# Side-chain requirements for a minibinder against a DUF6504 domain-containing protein

An exposed β-sheet sets a binder a mixed chemical problem: nonpolar side chains have to be covered, while nearby charges and backbone groups need either water or a new partner. The site on the DUF6504 domain-containing protein from Candidatus Hakubella thermalkaliphila was of this kind, with aromatic, aliphatic and arginine residues on its strands and further charged residues in adjoining loops.

Target sequence: MSKLYHEPIEVEFTKDGFRSFRWRGNYYRIQRVCGLWRERHGWWAQEGEVERLHLRVEAHNQGIYDLYRDRTKGRWYLERIWD

Starting sequence of the 72-residue helical minibinder: SKEIEKMVEIIKEFIKDIMEEDGSAEEAALVAKQLADFIFEEGGEDPDEYRDVLYELMSFISELEEEFQEDD

Backbone model:
């Protein structure tokens, strides 16, 4: 099961790479990377132009989170939380 | 080429965005290693290819660092 969010987050980079992200005032420490992919649609696509770099991570609470960098906006988002 | 080359291109895009956002070359290098470790954990088994990918990513970071320093 998953729940979709598409909400802004802040991602922190340190000596351990992708260290954490903050979402709704909470801190999520990234334990490992579980997935990496690119999503790219041109302006002709039904949803319009999209350039996203996706990262699936496991956090310290063992939860799985799909994050992405929206390259057109220059911001990070939480896409989805998995159960 | 191989699926690893496609993944390396994705990693390079992450690196570029990190260095443009406020990340240092050192932070970018650590992210590059983290993502390369993921790639080779999931489907890589060739230590020579792993080393070559790391060198390619570190060279890319060095080129970006020089490019950003040349901009006034």
């Amino acid at each position: 099961m998953s729940k979709l969010y598409h909400e802004p987050i802040e991602v922190e980079f340190t000596k351990d790479g992708f260290r954490s992200f903050r979402w709704r005032g909470n801190y999520y420490r990234i334990q490992r990377v579980c997935g990496l992919w690119r999503e790219r649609h041109g302006w002709w696509a039904q949803e319009g132009e999209v350039e996203r770099l996706h990262l699936r991570v496991e956090a310290h609470n063992q939860g799985i989170y799909d994050l992405y960098r929206d390259r057109t906006k220059g911001r990070w988002y939480l896409e989805r939380i998995w159960d | 080429s191989k699926e690893i080359e496609k993944m390396v291109e994705i990693i390079k895009e992450f690196i570029k965005d990190i260095m443009e956002e406020d990340g240092s070359a050192e932070e970018a290098a650590l992210v590059a290693k983290q993502l390369a470790d993921f790639i080779f954990e999931e489907g890589g088994e060739d230590p020579d290819e792993y080393r070559d990918v790391l060198y390619e990513l570190m060279s890319f970071i060095s080129e970006l660092e020089e490019e950003f320093q040349e901009d006034d």

All structures and binding outcomes here were predicted, with no affinity measurements behind them. Each mutant was made from the running best and compared with it, and its swaps were carried forward only where stated.

## The two helices against the sheet

The first mutant combined I to A at position 10, E to A at 13, D to E at 17 and E to D at 21, and was predicted to destabilize the complex greatly. On the first helix, binder I10 had lain against target L36, W37 and R38, while the acidic residues had formed salt bridges among target R38, R69 and R71. The mutant could not be placed reliably, and no single swap could be blamed.

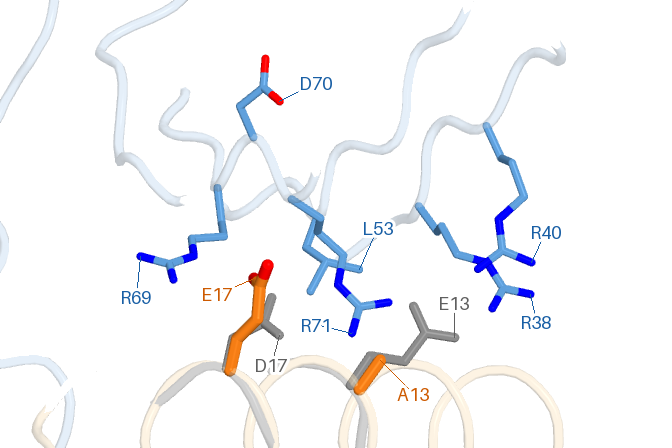
The swaps D to E at 17 and E to A at 13, laid onto the earlier pose, with old side chains in gray, new ones in orange and target residues, including R38, R69 and R71, in blue. Throughout, dashed lines are the polar contacts of just the one model drawn; only those that persist from model to model count as bonds in the text.

Swapping F to Y at position 38 left predicted stability essentially unchanged. On the second helix, either ring covered target V33, C34, G35 and L36, so the added hydroxyl appeared to be tolerated without contributing.

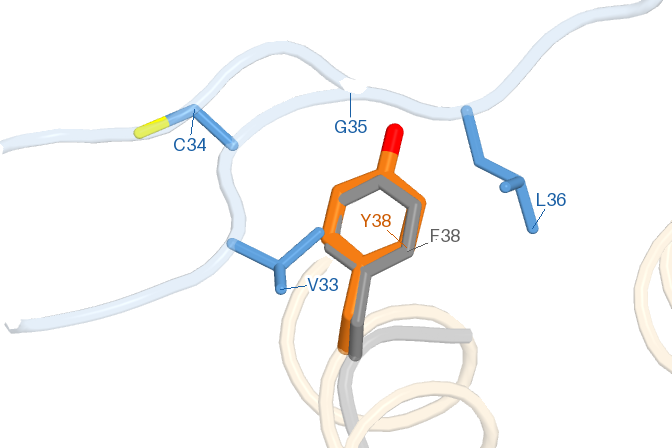
The swap F to Y at 38, beside target V33, C34, G35 and L36.

The mutant with I to K at position 18 was expected to be a much weaker binder. The isoleucine had rested on target F13. No dependable structure emerged with lysine, but placing a charge against an aromatic patch plausibly carried a high desolvation cost.

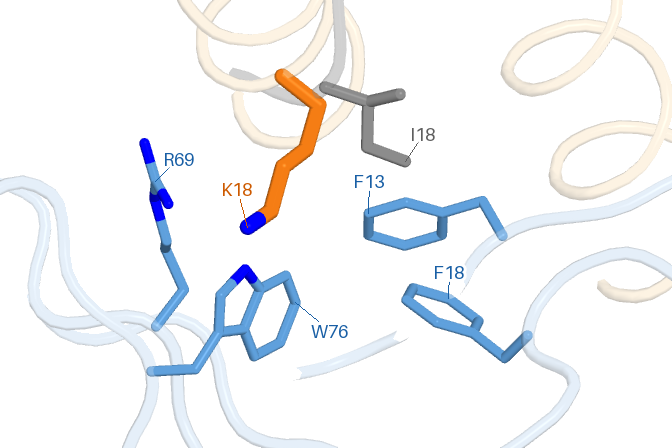
The swap I to K at 18, laid onto the earlier pose near target F13, F18, R69 and W76.

Together, I to T at position 10, E to V at 13, E to N at 21 and Q to F at 34 were predicted to destabilize the complex severely. Binder Q34 had hydrogen-bonded to the backbone of target F18, which a phenylalanine side chain cannot do, and asparagine lacked the charge that had paired binder E21 with target R69. With the binding mode unresolved, these remained only possible causes.

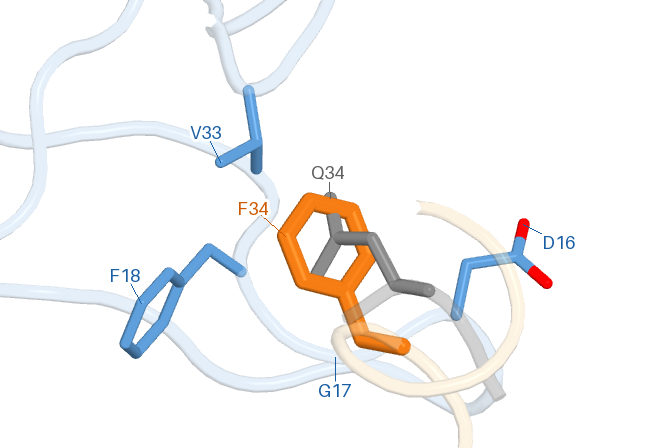
The swap Q to F at 34, with target D16, G17, F18 and V33.

Changing F to I at position 38 was expected to give a weaker binder. Isoleucine still reached target V33 and L36 but lost C34 and G35, although binder D17 gained packing against target R69. A flat ring probably fitted over the glycine-containing strand better than a branched side chain.

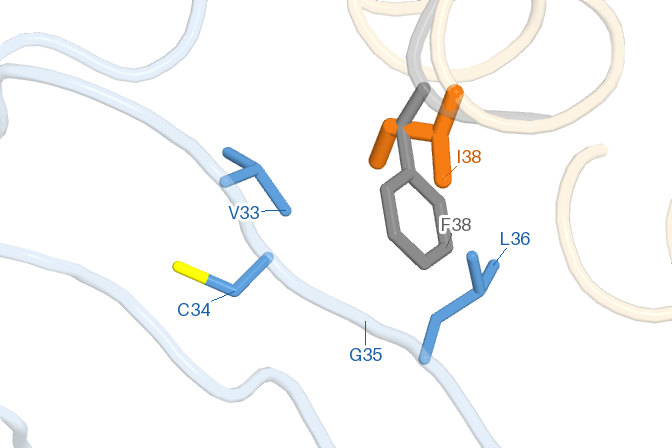
The swap F to I at 38, against the target strand from V33 to L36.

## The arginine cluster and the rim

Swapping E to L at position 13 was predicted to stabilize the complex, and this mutant became the running best. Leucine gave up the salt bridges to target R38 and R71 but still packed against both, and against target L53. Arginine has a hydrocarbon stem beneath its charged tip, and nonpolar contact here may have been worth more than ion pairs competing with water.

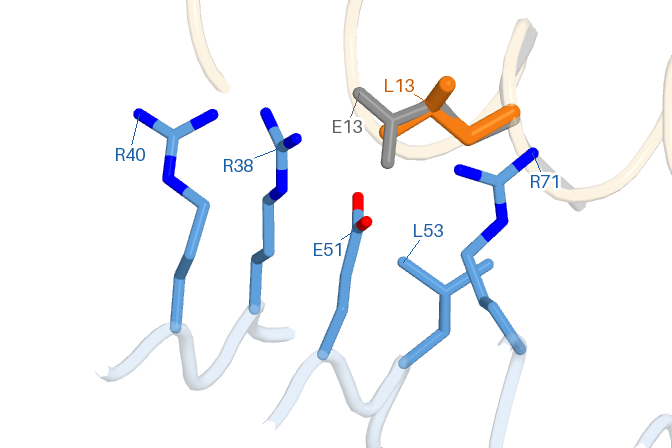
The swap E to L at 13, among target R38, L53 and R71.

With E to H at position 27, the design was expected to bind about as well as the running best. Histidine settled against target F13 and T14, which glutamate had only grazed, but the closer contact brought no evident benefit.

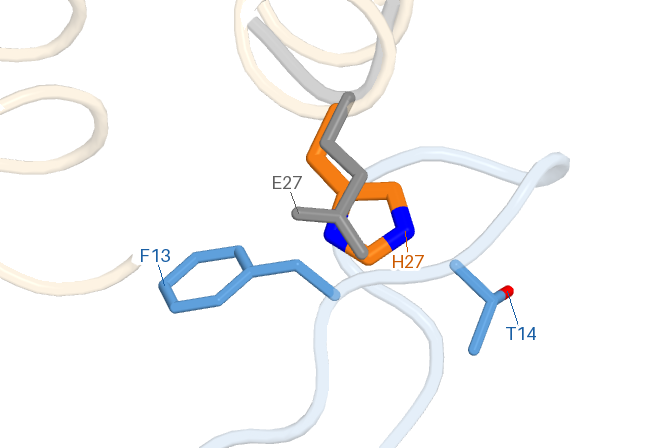
The swap E to H at 27, next to target F13 and T14.

Lengthening D to E at position 17 made little difference to predicted stability. The salt bridges to target R69 and R71 persisted, suggesting that either acid could serve. Added packing, including that on target R69, may have been offset as binder L13 lost contact with target R71 and binder K16 approached that like charge.

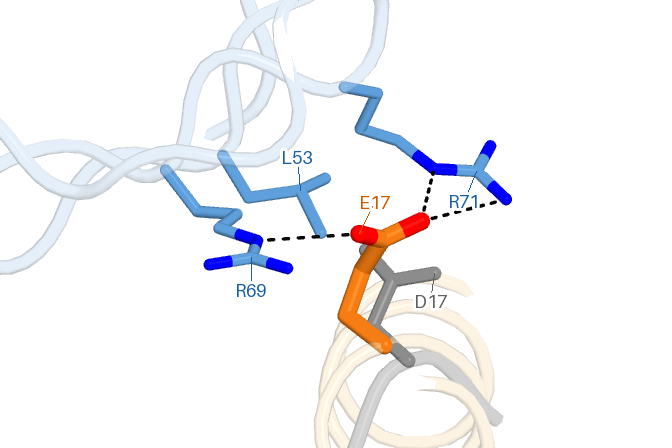
The swap D to E at 17, with target L53, R69 and R71.

## The hydrophobic centre and neighbouring backbone

A mutant carrying I to Q at position 10, F to W at 14, E to L at 27 and V to T at 31 was expected to be a far weaker binder. Binder F14 had sat among target F18, L36, L53 and W76, and binder V31 against target F13, G17 and F18. A bulkier ring and added polarity may have disrupted this nonpolar core, but no trustworthy arrangement was obtained to show it.

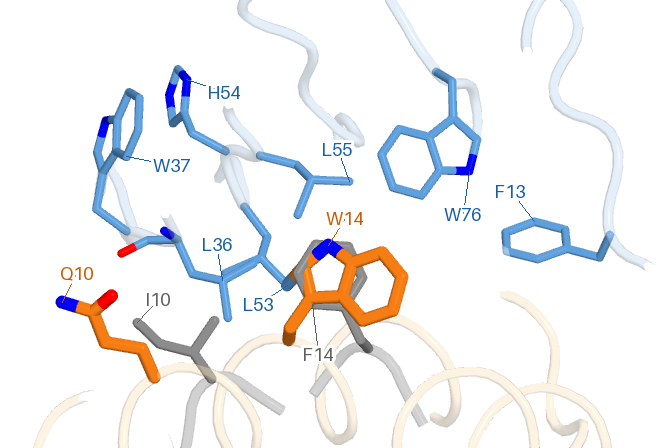
The swaps F to W at 14 and I to Q at 10, near target L36, W37, L53 and W76.

Combining F to L at position 14, E to R at 21, E to L at 27 and Q to N at 34 was predicted to destabilize the complex greatly. Binder L14 kept target L53 and W76 but lost F18 and L36, and the shorter binder N34 lost the backbone hydrogen bond. Binder R21 faced target R69 with a like charge. Any of these could have outweighed the new packing of binder L27 on target F13 and T14.

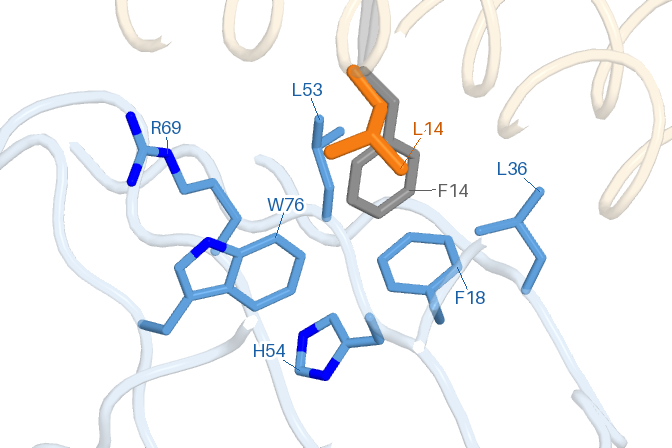
The swap F to L at 14, among target F18, L36, L53 and W76.

The single swap of Q to H at position 34 was expected to produce a much weaker binder. Histidine retained the packing and the hydrogen bond to the target F18 backbone, and added a bond to the backbone of target D16. Although binder I18 lost contact with target F13, the contacts did not readily explain so large an effect.

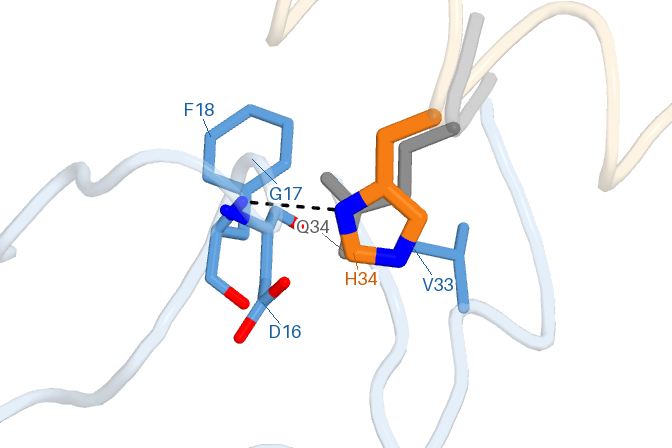
The swap Q to H at 34, beside target D16, G17, F18 and V33.

Changing I to F at position 11 was predicted to destabilize the complex sharply. The isoleucine had only brushed target L36, and the mutant had no well-defined placement. The larger ring may have disturbed packing between the binder's own helices.

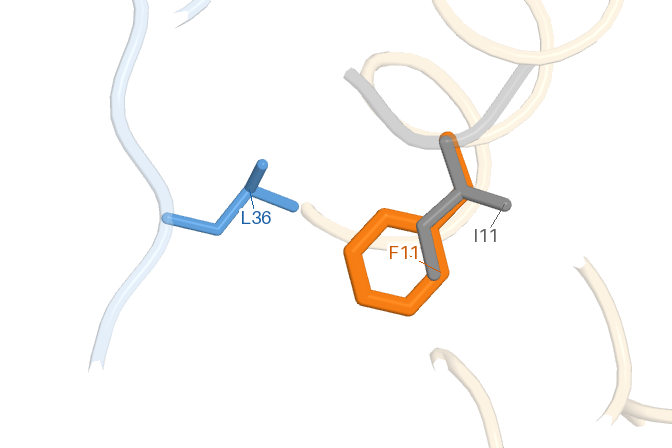
The swap I to F at 11, near target L36.

## The lysine-bearing loop

The mutant with L to G at position 30 was expected to be a stronger binder and became the running best. Leucine had leaned on target K15, whereas glycine only skimmed target T14 through G17, and binder E26 now lay against target K15. Glycine usually costs helix stability, so the gain may have come from giving the loop more room.

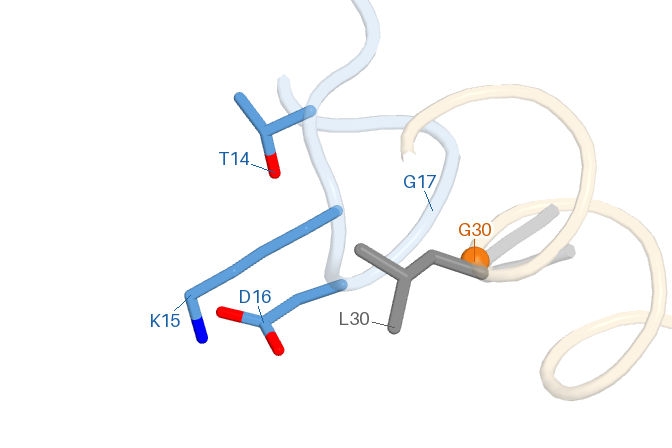
The swap L to G at 30, facing target T14, K15, D16 and G17.

Trimming E to A at position 26 was predicted to leave the complex about as stable. Most contact with target K15 disappeared, which suggested that this contact had not been the main benefit of glycine at binder position 30.

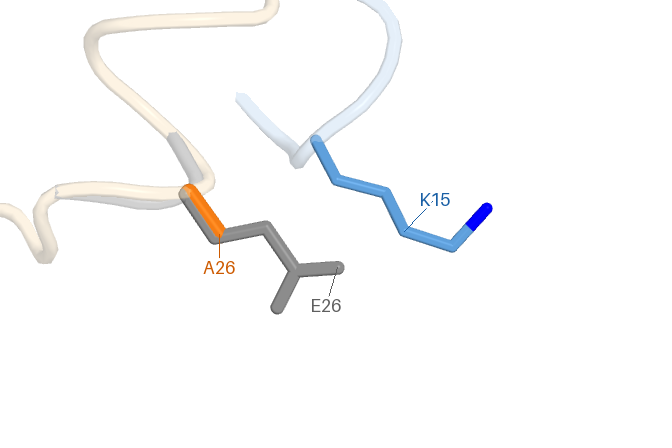
The swap E to A at 26, beside target K15.

## The flanking strands and the central patch

The combination of D to T at position 22, E to H at 27, F to H at 38 and Q to K at 69 was predicted to stabilize the complex, and all four swaps entered the running best. Binder T22 gained contact with target F13. Binder H38 lost target L36 but still covered V33 through G35, and hydrogen-bonded to the V33 backbone. Binder H27 touched target F13 and T14, as the glutamate by then did, while binder K69 made no lasting contact. Elsewhere, binder E21 gained a hydrogen bond to target W76. The improvement could not be assigned to any one swap.

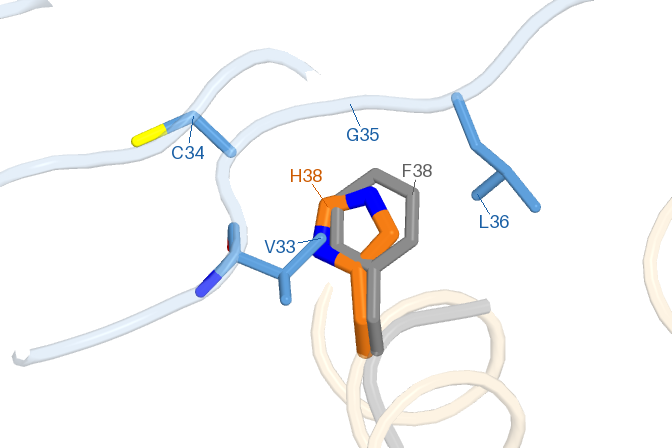
The swap F to H at 38, alongside target V33, C34, G35 and L36.

Swapping F to P at position 14 was expected to yield a far weaker binder. Of the target's hydrophobic patch, proline reached only L53, and binder I10 and L13 also lost contacts. Proline lacks a backbone amide hydrogen, so it probably distorted the helix as well as vacating the ring's space.

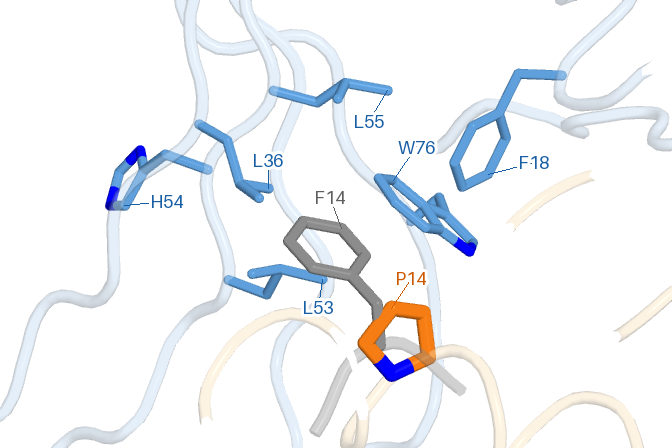
The swap F to P at 14, with target F18, L36, L53, L55 and W76.

A mutant with I to L at position 10, F to Y at 14, Q to I at 34 and H to Q at 38 was predicted to destabilize the complex. Binder L10 preserved the earlier contacts. Binder Y14 hydrogen-bonded to the backbone of target W37 and H54 but lost target F18, L55 and W76. Binder I34 retained only target V33, and binder Q38 bonded to the backbone of target C34 instead of V33. The new hydrogen bonds apparently did not repay the combined losses.

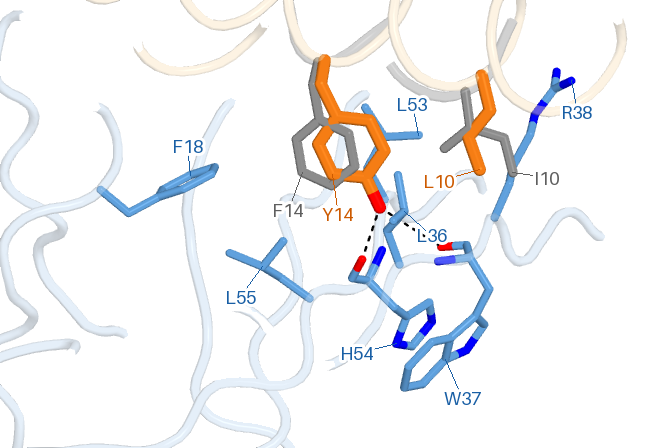
The swaps F to Y at 14 and I to L at 10, near target F18, L36, W37, L53 and H54.

## The interface as a whole

The best design overall carried E to L at position 13, D to T at 22, E to H at 27, L to G at 30, F to H at 38 and Q to K at 69. It was expected to be a much stronger binder than the starting design, and its interface was modelled with confidence.

Final sequence: SKEIEKMVEIIKLFIKDIMEETGSAEHAAGVAKQLADHIFEEGGEDPDEYRDVLYELMSFISELEEEFKEDD

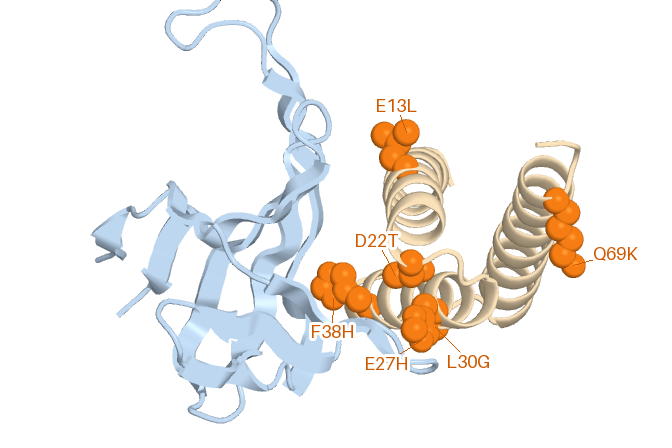
The whole final complex, with the target in pale blue, the binder in pale orange and the side chains that differ from the start as orange spheres.

The predictions favored a nonpolar core built around binder F14, seated among target F18, L36, L53, L55 and W76 and supported by binder I10, I18 and V31. Beside the target arginines, they favored leucine over glutamate at binder position 13, with acids retained at 17 and 21. On the second helix, they preferred glycine to leucine at 30, glutamine at 34 against the target backbone, and a flat ring at 38.

As single swaps in the binder, they disfavored phenylalanine at 11, proline at 14, lysine at 18, histidine at 34 and isoleucine at 38. The evidence against other residues at 14, or a positive charge at 21, came only from combined swaps. Added contacts alone were a poor guide to predicted binding, which benefited from keeping the core intact while adjusting its margins.